Mutating a nanobody against a bacterial 2Fe-2S ferredoxin

The target is a bacterial 2Fe-2S ferredoxin: MPQLIILPHEELCPEGVVIEVEKGISVCNALLANDIEIEHACEMSNACTTCHIYVREGFDSIAESDETEDDLLDKAWGLDPDSRLSCQAIVDNADLVIEIPKYTINQVSENH

The starting nanobody, numbered sequentially rather than by an antibody scheme: DVQLVESGGGLVQAGGSLRVSCAASGRTLSNDTMGWFRQAPGKEREFVAAISKSGSLTYYADSVKGRFTISRDSAKNTVYLQMNSLKPEDTAVYYCAAVYVKFNKVPLGDGGYDYWGQGTQVTVSS

Structure prediction before any mutation:
């Protein structure tokens, strides 16, 4: 089973943590199932950026982002080449190193 | 509510092997993640290895990966660290740590663990 190595995040996992996950779960669901309460304001409907993460290792092992995700990511705080929406990033065969951003922008809240 | 006692430390030559043990009393560790940390003189305590409550998830610091093996024996309420190919830089006090976990996860920092043993000295001579 792949491992998710979650880098230290002051609020969510100050010490960092490793979790073991089954192939086919989203990174967002894996974090939530392990009490790492990443924001997911749109209920994982690919409509906001609050579940933004960086995939620092294993990036190429997950399915490529679609146009909807890419458009949302363009609005995310702190966008970089490793950026993905965790609700759209599905764990495959490789271990992942995940960094949770310090800040998020809730696009659903801004528009409604 | 749980007491942790490490044993099995000692003096060993470089390239040698040693197994340290951590026995728990007061309650069973069936729902705890167990970790090993070490502290060399003048250094901060650092993560070495950990094993989840089910035993299915093990994680190792890069400096020991491939040389150290963590395991647990639920019948004996005991966690082991098998240390092979020891180097002088492995010299430290080795601490066993435990944390109750709802899920099968492994904290990477010492602040993620609630219970600690008093430590066992491992000295690797050149």
């Amino acid at each position: 089973m792949p491992q998710l190595i979650i880098l230290p995040h002051e609020e969510l996992c100050p010490e960092g943590v490793v979790i073991e996950v089954e192939k086919g779960i989203s990174v967002c669901n894996a974090l939530l199932a392990n009490d790492i309460e990443i924001e997911h304001a749109c209920e994982m409907s690919n409509a906001c950026t609050t579940c933004h993460i960086y995939v620092r290792e294993g990036f190429d092992s997950i399915a490529e982002s679609d146009e909807t995700e890419d458009d949302l990511l363009d609005k995310a705080w702190g966008l970089d080449p490793d950026s993905r929406l965790s609700c759209q990033a599905i764990v495959d065969n490789a271990d992942l190193v995940i960094e949770i951003p310090k800040y998020t922008i809730n696009q659903v809240s801004e528009n409604h | 509510d749980v007491q942790l006692v490490e044993s099995g430390g000692g003096l060993v030559q470089a390239g040698g092997s040693l197994r340290v043990s951590c026995a728990a009393s007061g309650r069973t560790l069936s729902n705890d993640t167990m970790g090993w940390f070490r502290q060399a003189p003048g250094k901060e305590r650092e993560f070495v290895a950990a094993i989840s409550k089910s035993g299915s998830l093990t994680y190792y610091a890069d400096s020991v990966k491939g040389r150290f093996t963590i395991s647990r024996d639920s019948a004996k309420n005991t966690v082991y660290l098998q240390m092979n190919s020891l180097k002088p830089e492995d010299t430290a006090v080795y601490y066993c740590a435990a944390v109750y976990v709802k899920f099968n996860k492994v904290p990477l920092g010492d602040g993620g663990y609630d219970y600690w043993g008093q430590g066992t000295q491992v000295t690797v001579s050149s």

Every structure and every shift in binding described here comes from computation, not measurement.

1. In the nanobody's CDR3 loop, L108 lies against target G16, V17 and V18, with a backbone hydrogen bond to G16, while G111 grazes target E15. Does L108->F/G111->V reduce predicted binding? Yes, it reduces it, and the starting design remains the parent. The variant cannot be placed reliably on the target. Both mutations add bulk, so crowding is plausible, but their effects cannot be separated.

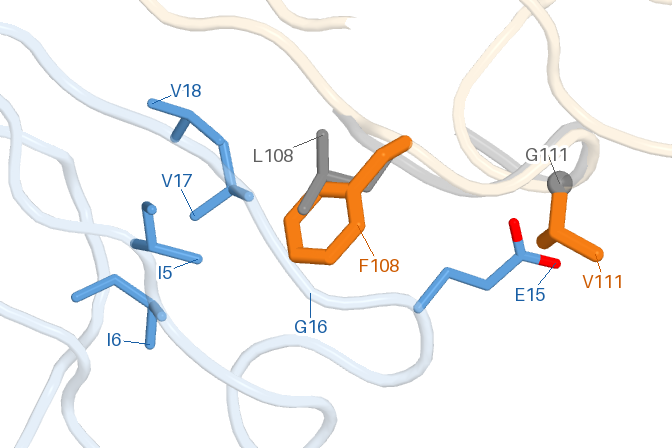
L108->F/G111->V near target E15, G16, V17 and V18, with old side chains in gray, new ones in orange and target residues in blue. Each close-up shows one of several predicted models, with close polar atoms joined by dashes; only those that persist from model to model count as bonds in the text.

2. Binder D110, also in CDR3, holds its negative charge close to that of target E15. Does the D110->P variant retain less predicted affinity than the parent? No, it holds more, and it becomes the new parent. Proline only brushes E15, so the gain probably comes from removing the repulsion, perhaps helped by a stiffer loop.

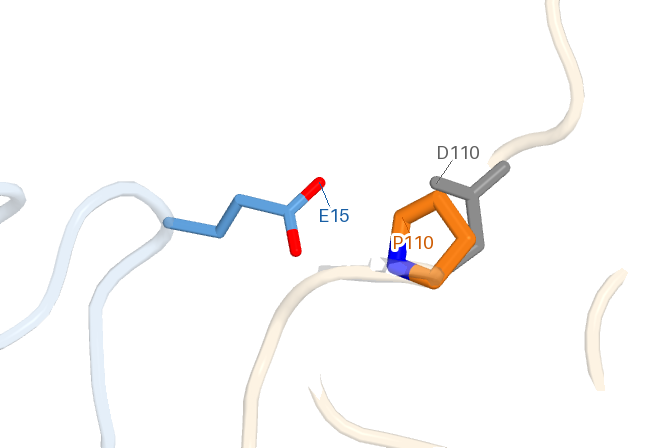
D110->P beside target E15.

3. In CDR2, binder Y59 rests on I5 and V18, two hydrophobic residues on the target's strands. True or false: the Y59->M variant is predicted to bind less tightly than the parent. True, and by a wide margin. No dependable binding mode emerges. Methionine is hydrophobic too, but its flexible chain may be a poor substitute for a broad, rigid ring.

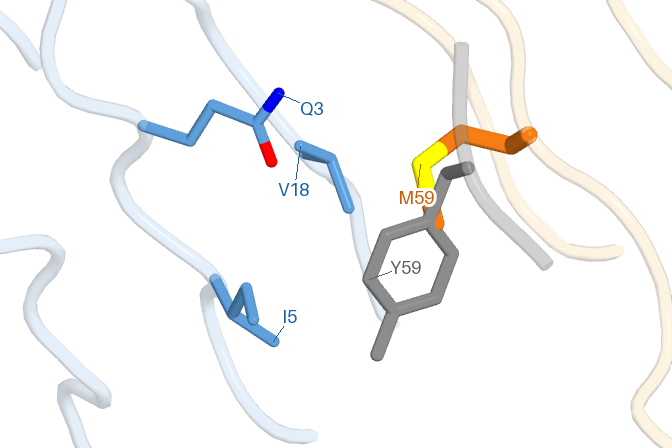
Y59->M with target Q3, I5 and V18.

4. Binder G109 in CDR3 makes only glancing contact with target loop residues E15 and G16. Does G109->R reduce modelled binding? No, binding holds about level, and the parent stays. Arginine lies against target P8 and E15 and hydrogen-bonds to the backbone of P14, while binder positions 108 and 109 both gain backbone bonds to E15. However, binder K105 loses its hydrogen bond to target N34, which may offset these gains.

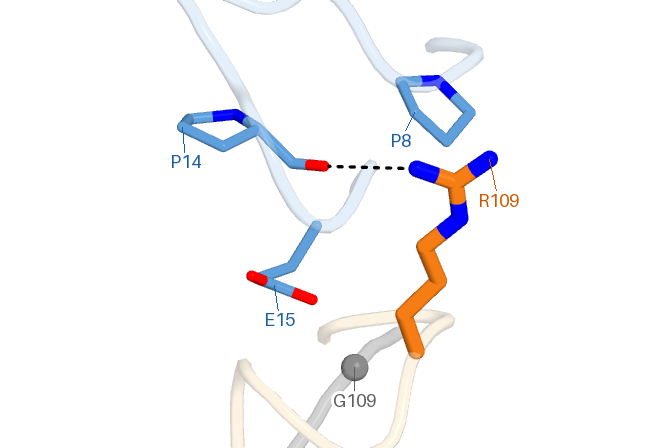
G109->R with target P8, P14 and E15.

5. Binder P107 skims target G16 and V17, much as G109 skims E15 and G16. Does the P107->A/G109->P variant retain less computed affinity than the parent? Yes, far less, and its position on the target is uncertain. Proline restricts the backbone and has no amide hydrogen to donate, so moving it along CDR3 could distort the stretch that pairs with the target. Either mutation could be responsible.

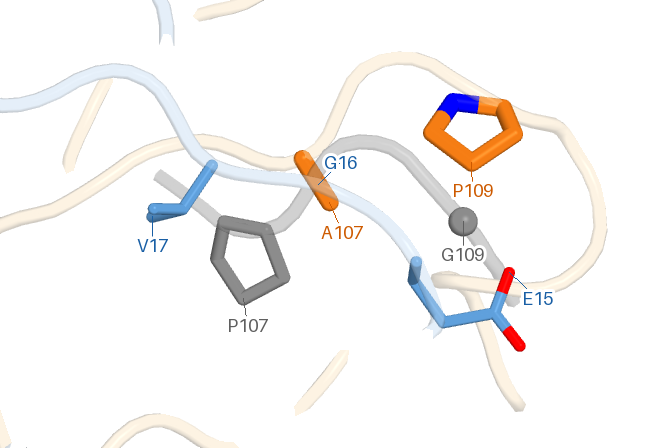
P107->A/G109->P alongside target E15, G16 and V17.

6. Further along CDR3, G112 uses its backbone to hydrogen-bond to target E15. True or false: the G112->F variant is expected to bind less tightly than the parent. True, much less tightly. There is no trustworthy complex to inspect, but the loop may need glycine's flexibility here, or simply lack room for a ring.

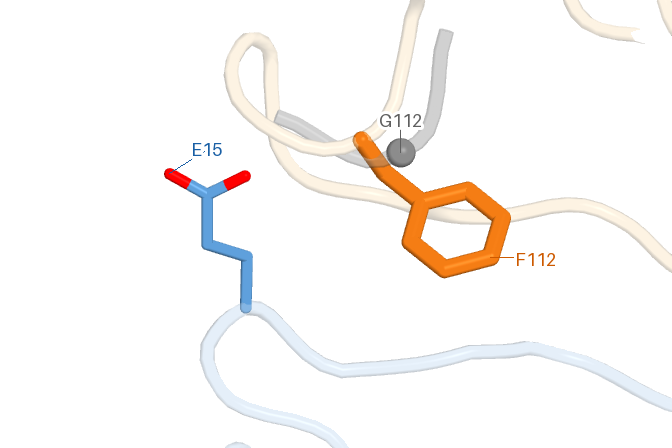
G112->F next to target E15.

7. Binder K105 in CDR3 lies across target V17 and I19 and hydrogen-bonds to the backbone of N34, a helix residue. Does K105->D reduce predicted binding? Yes, it reduces it sharply, and the variant finds no convincing fit. Aspartate is probably too short and polar to cover that hydrophobic patch, and it may also be repelled by target D35.

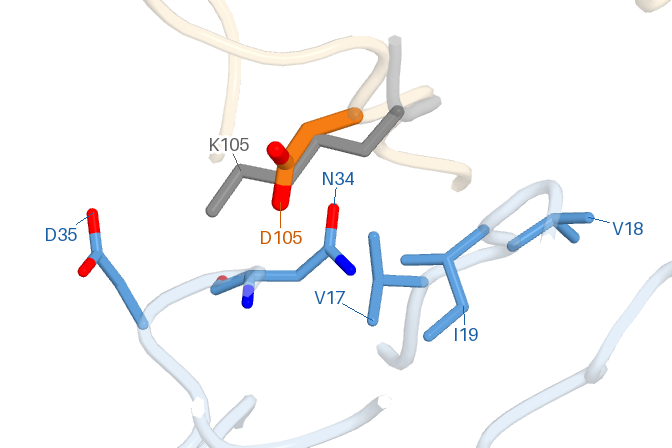
K105->D laid onto the parent's pose, with target V17, I19, N34 and D35.

8. Binder V106 pairs with the target strand through a backbone hydrogen bond to V18. Does the V106->I variant retain less predicted affinity than the parent? No, it retains about the same, and the mutation is not carried forward. Isoleucine keeps the bond. This contact runs through the main chain, which likely explains why a similar branched side chain changes little.

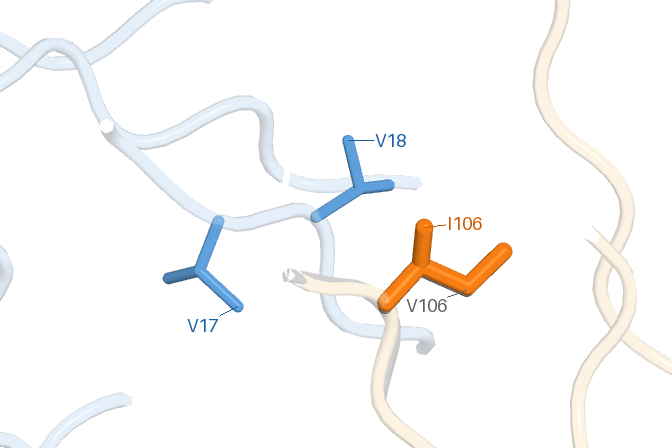
V106->I beside target V17 and V18.

9. Back in CDR2, the ring of Y59 covers target I5 and V18. True or false: the Y59->T variant binds less tightly than the parent in the model. True, it binds less tightly. Threonine hardly reaches V18 and no longer covers I5, which suggests that it is too small to span this surface.

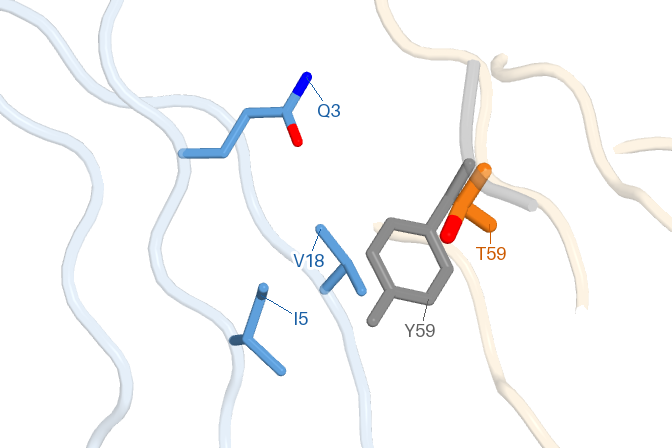
Y59->T with target Q3, I5 and V18.

10. Binder G109, with no side chain, has little contact with target E15 and G16. Does G109->K reduce computed binding? Yes, it reduces it. Like arginine, lysine meets target P8 and E15 and brings the backbone bonds to E15, while binder K105 loses its bond to target N34. It lacks arginine's hydrogen bond to target P14, which may explain the difference. A positive charge near E15 is evidently no guarantee of improvement.

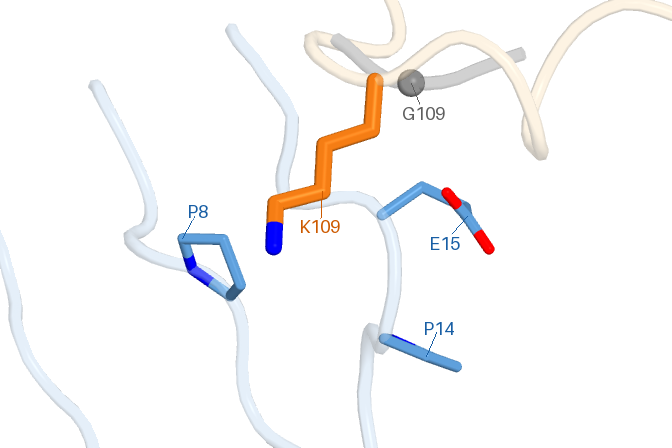
G109->K with target P8, P14 and E15.

11. Binder L108 nestles against target G16, V17 and V18, its backbone bonded to that of G16. Does the L108->W variant retain less modelled affinity than the parent? Yes, far less, with no well-defined placement on the target. Along with the earlier design containing phenylalanine here, this suggests that the site fits leucine but struggles to take a large aromatic ring.

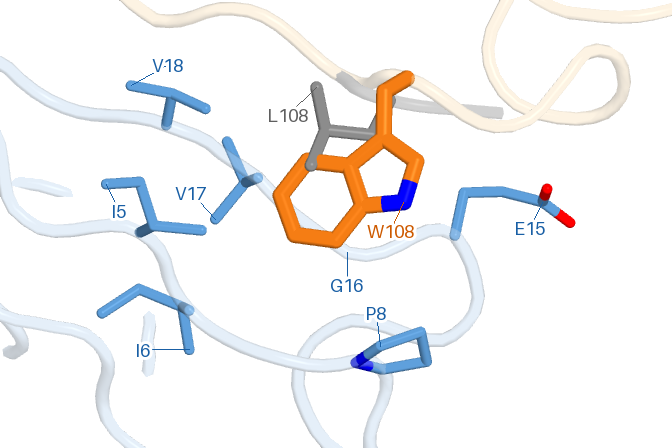
L108->W among target I5, I6, P8, G16, V17 and V18.

12. Binder Y59 sets an uncharged aromatic side chain against target I5 and V18. True or false: the Y59->R variant is predicted to bind less tightly than the parent. True, and the loss is large. The modelled complex is unreliable, but a charged group probably suits this hydrophobic surface poorly. With methionine, threonine and arginine all falling short, tyrosine's ring looks important.

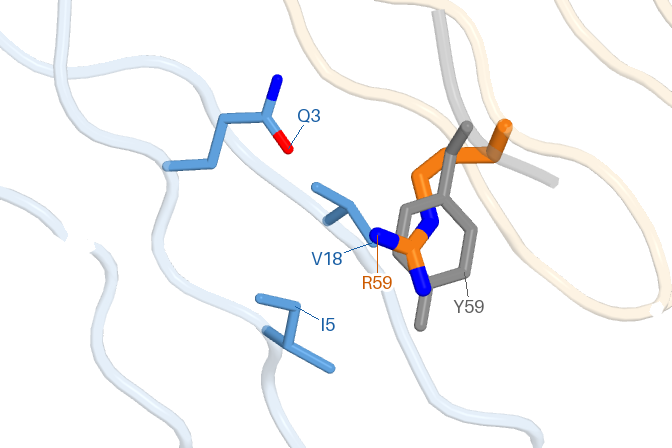
Y59->R with target Q3, I5 and V18.

13. In CDR2, binder S56 hydrogen-bonds to target E20, while in CDR3, P110 lightly touches target E15. Does S56->K/P110->K reduce predicted binding? Yes, it reduces it greatly. Although both lysines replace residues near glutamates, no credible arrangement results. Losing serine's short hydrogen bond or proline's rigidity could matter, and the paired change does not reveal which.

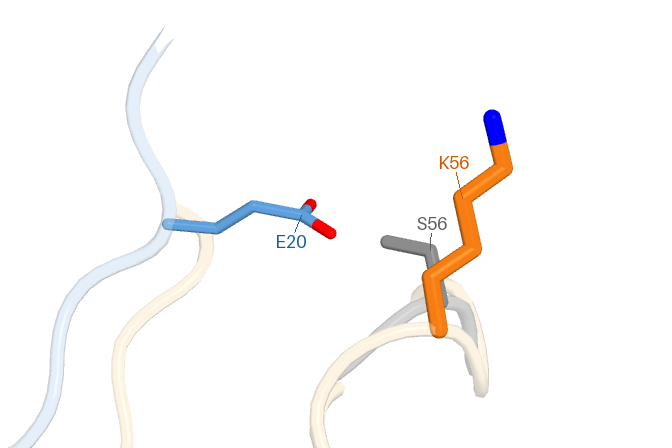
S56->K beside target E20.

14. Binder K105 touches target V17 and I19 and donates a hydrogen bond to the backbone of N34. Does the K105->M variant retain less computed affinity than the parent? No, it holds more, and K105->M joins D110->P in the new parent. Methionine gives up the hydrogen bond but stays against V17 and I19. The useful part of lysine was probably its long nonpolar stem, which methionine mimics without the cost of partly burying a charge.

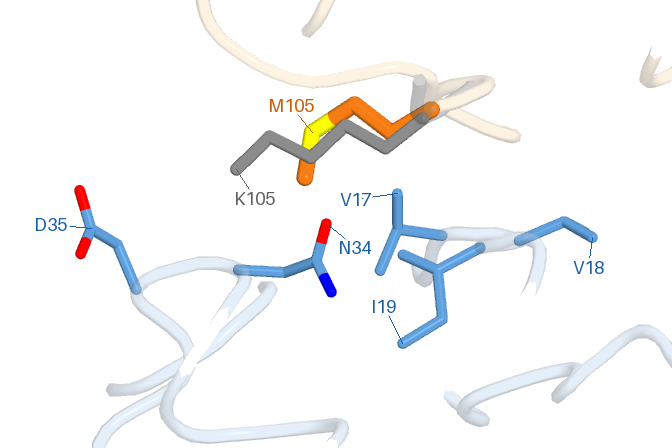
K105->M with target V17, I19, N34 and D35.

15. Binder L29 in CDR1 has no consistent contact with the target, whereas N104 in CDR3 hydrogen-bonds to target E20. True or false: the L29->I/N104->G variant is expected to bind less tightly than the parent. True, it binds less tightly in the model. Neither new residue engages the target steadily. Binder K102 also loses a salt bridge to target D35, and M105 loses contact with target I19. Glycine may loosen this part of CDR3, though an effect of L29->I cannot be excluded.

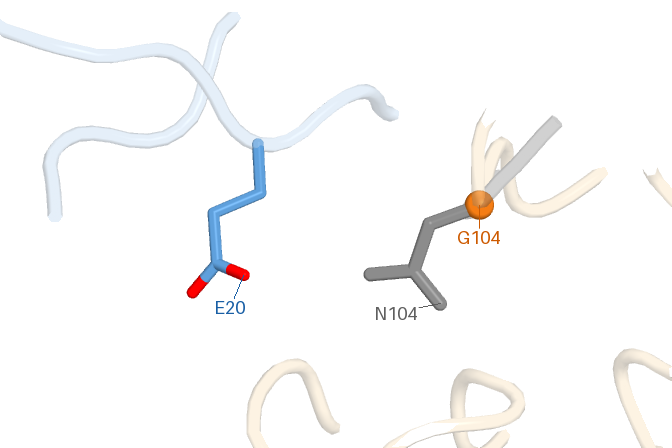
N104->G near target E20.

16. Binder T58 in CDR2 hydrogen-bonds through its backbone to target Q3, and G109 just grazes target E15. Does T58->L/G109->L reduce predicted binding? No, it increases it, and both mutations enter the parent. L58 keeps the bond to Q3, L109 settles against target P8 and E15, and both L108 and L109 gain backbone bonds to E15. Binder M105 now reaches target N34, though G112 loses its bond to E15. An uncharged side chain covering P8 is a plausible source of the gain, but neither mutation is tested alone.

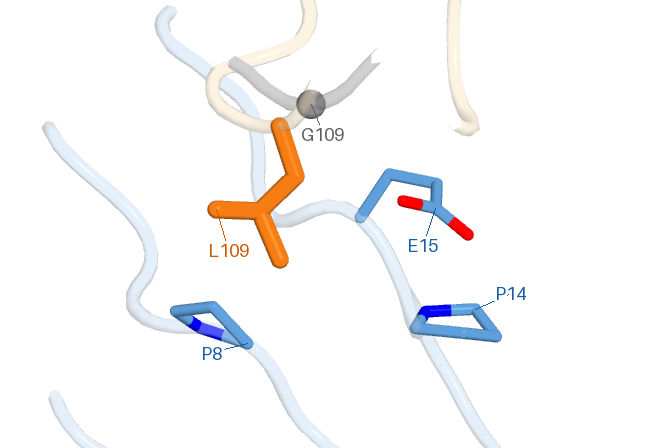
G109->L with target P8, P14 and E15.

17. Binder S56 hydrogen-bonds to target E20, and V106 pairs with the backbone of target V18. Does the S56->Y/V106->W variant retain less modelled affinity than the parent? Yes, far less, so the parent stays. How the variant would sit on the target is unclear. Either large ring might prevent the close approach that those hydrogen bonds require.

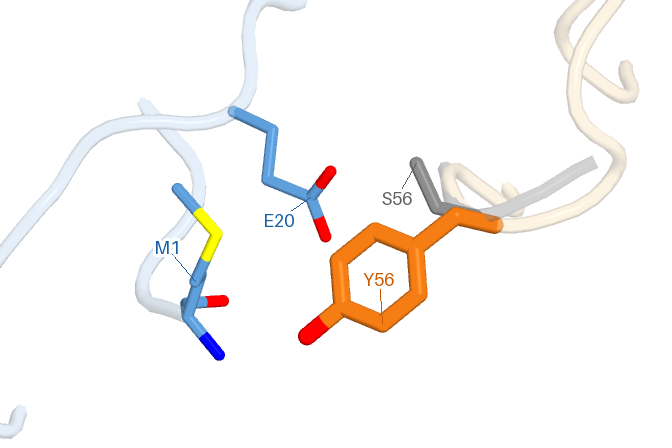
S56->Y laid onto the parent's pose, with target M1 and E20.

The best design overall carries T58->L/K105->M/G109->L/D110->P. It is predicted to bind far better than the starting nanobody, and its interface is modelled with confidence.

Its sequence is: DVQLVESGGGLVQAGGSLRVSCAASGRTLSNDTMGWFRQAPGKEREFVAAISKSGSLLYYADSVKGRFTISRDSAKNTVYLQMNSLKPEDTAVYYCAAVYVKFNMVPLLPGGYDYWGQGTQVTVSS

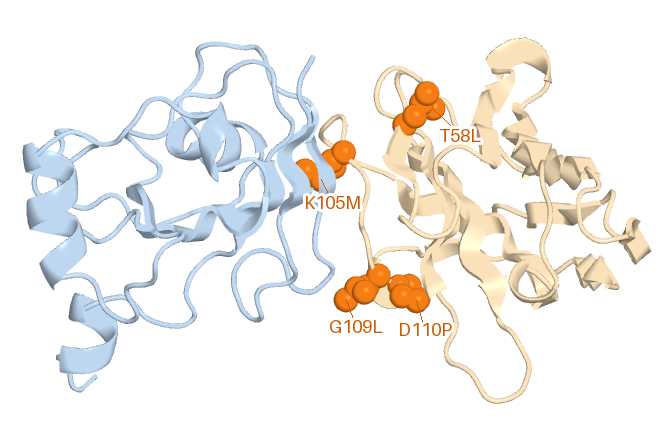
The whole final complex, with the target in pale blue, the binder in pale orange and the side chains that differ from the start as orange spheres.

The predictions favor a binder that pairs its CDR3 backbone with the target and covers the neighboring hydrophobic surface. Binder V106 bonds to the backbone of target V18, and L108 and L109 to that of E15. Valine or isoleucine suits position 106, and leucine suits 108. Leucine at 109, covering target P8, is favored at least in company with L58. Position 105 does best with a long, uncharged side chain over target V17 and I19, and 110 does better with proline than with an acid beside target E15.

In CDR2, the predictions favor tyrosine at 59 over target I5 and V18. The best design also keeps the small, polar S56 bonded to target E20 and retains N104 in CDR3, although both were changed only in paired mutations. Other contacts go untested: binder L57 lies against target Q3 and V18 to E20, F103 meets target N34 and D35, and K102 forms a salt bridge with D35.

The changes to avoid, on these predictions, are a negative charge at 105, loss of the ring at 59, a large aromatic at 108 or 112, and lysine at 109. Paired mutations add more tentative warnings against bulky residues at 56 and 106, shifting the proline from 107 to 109, and adding lysines simply because a target glutamate is nearby.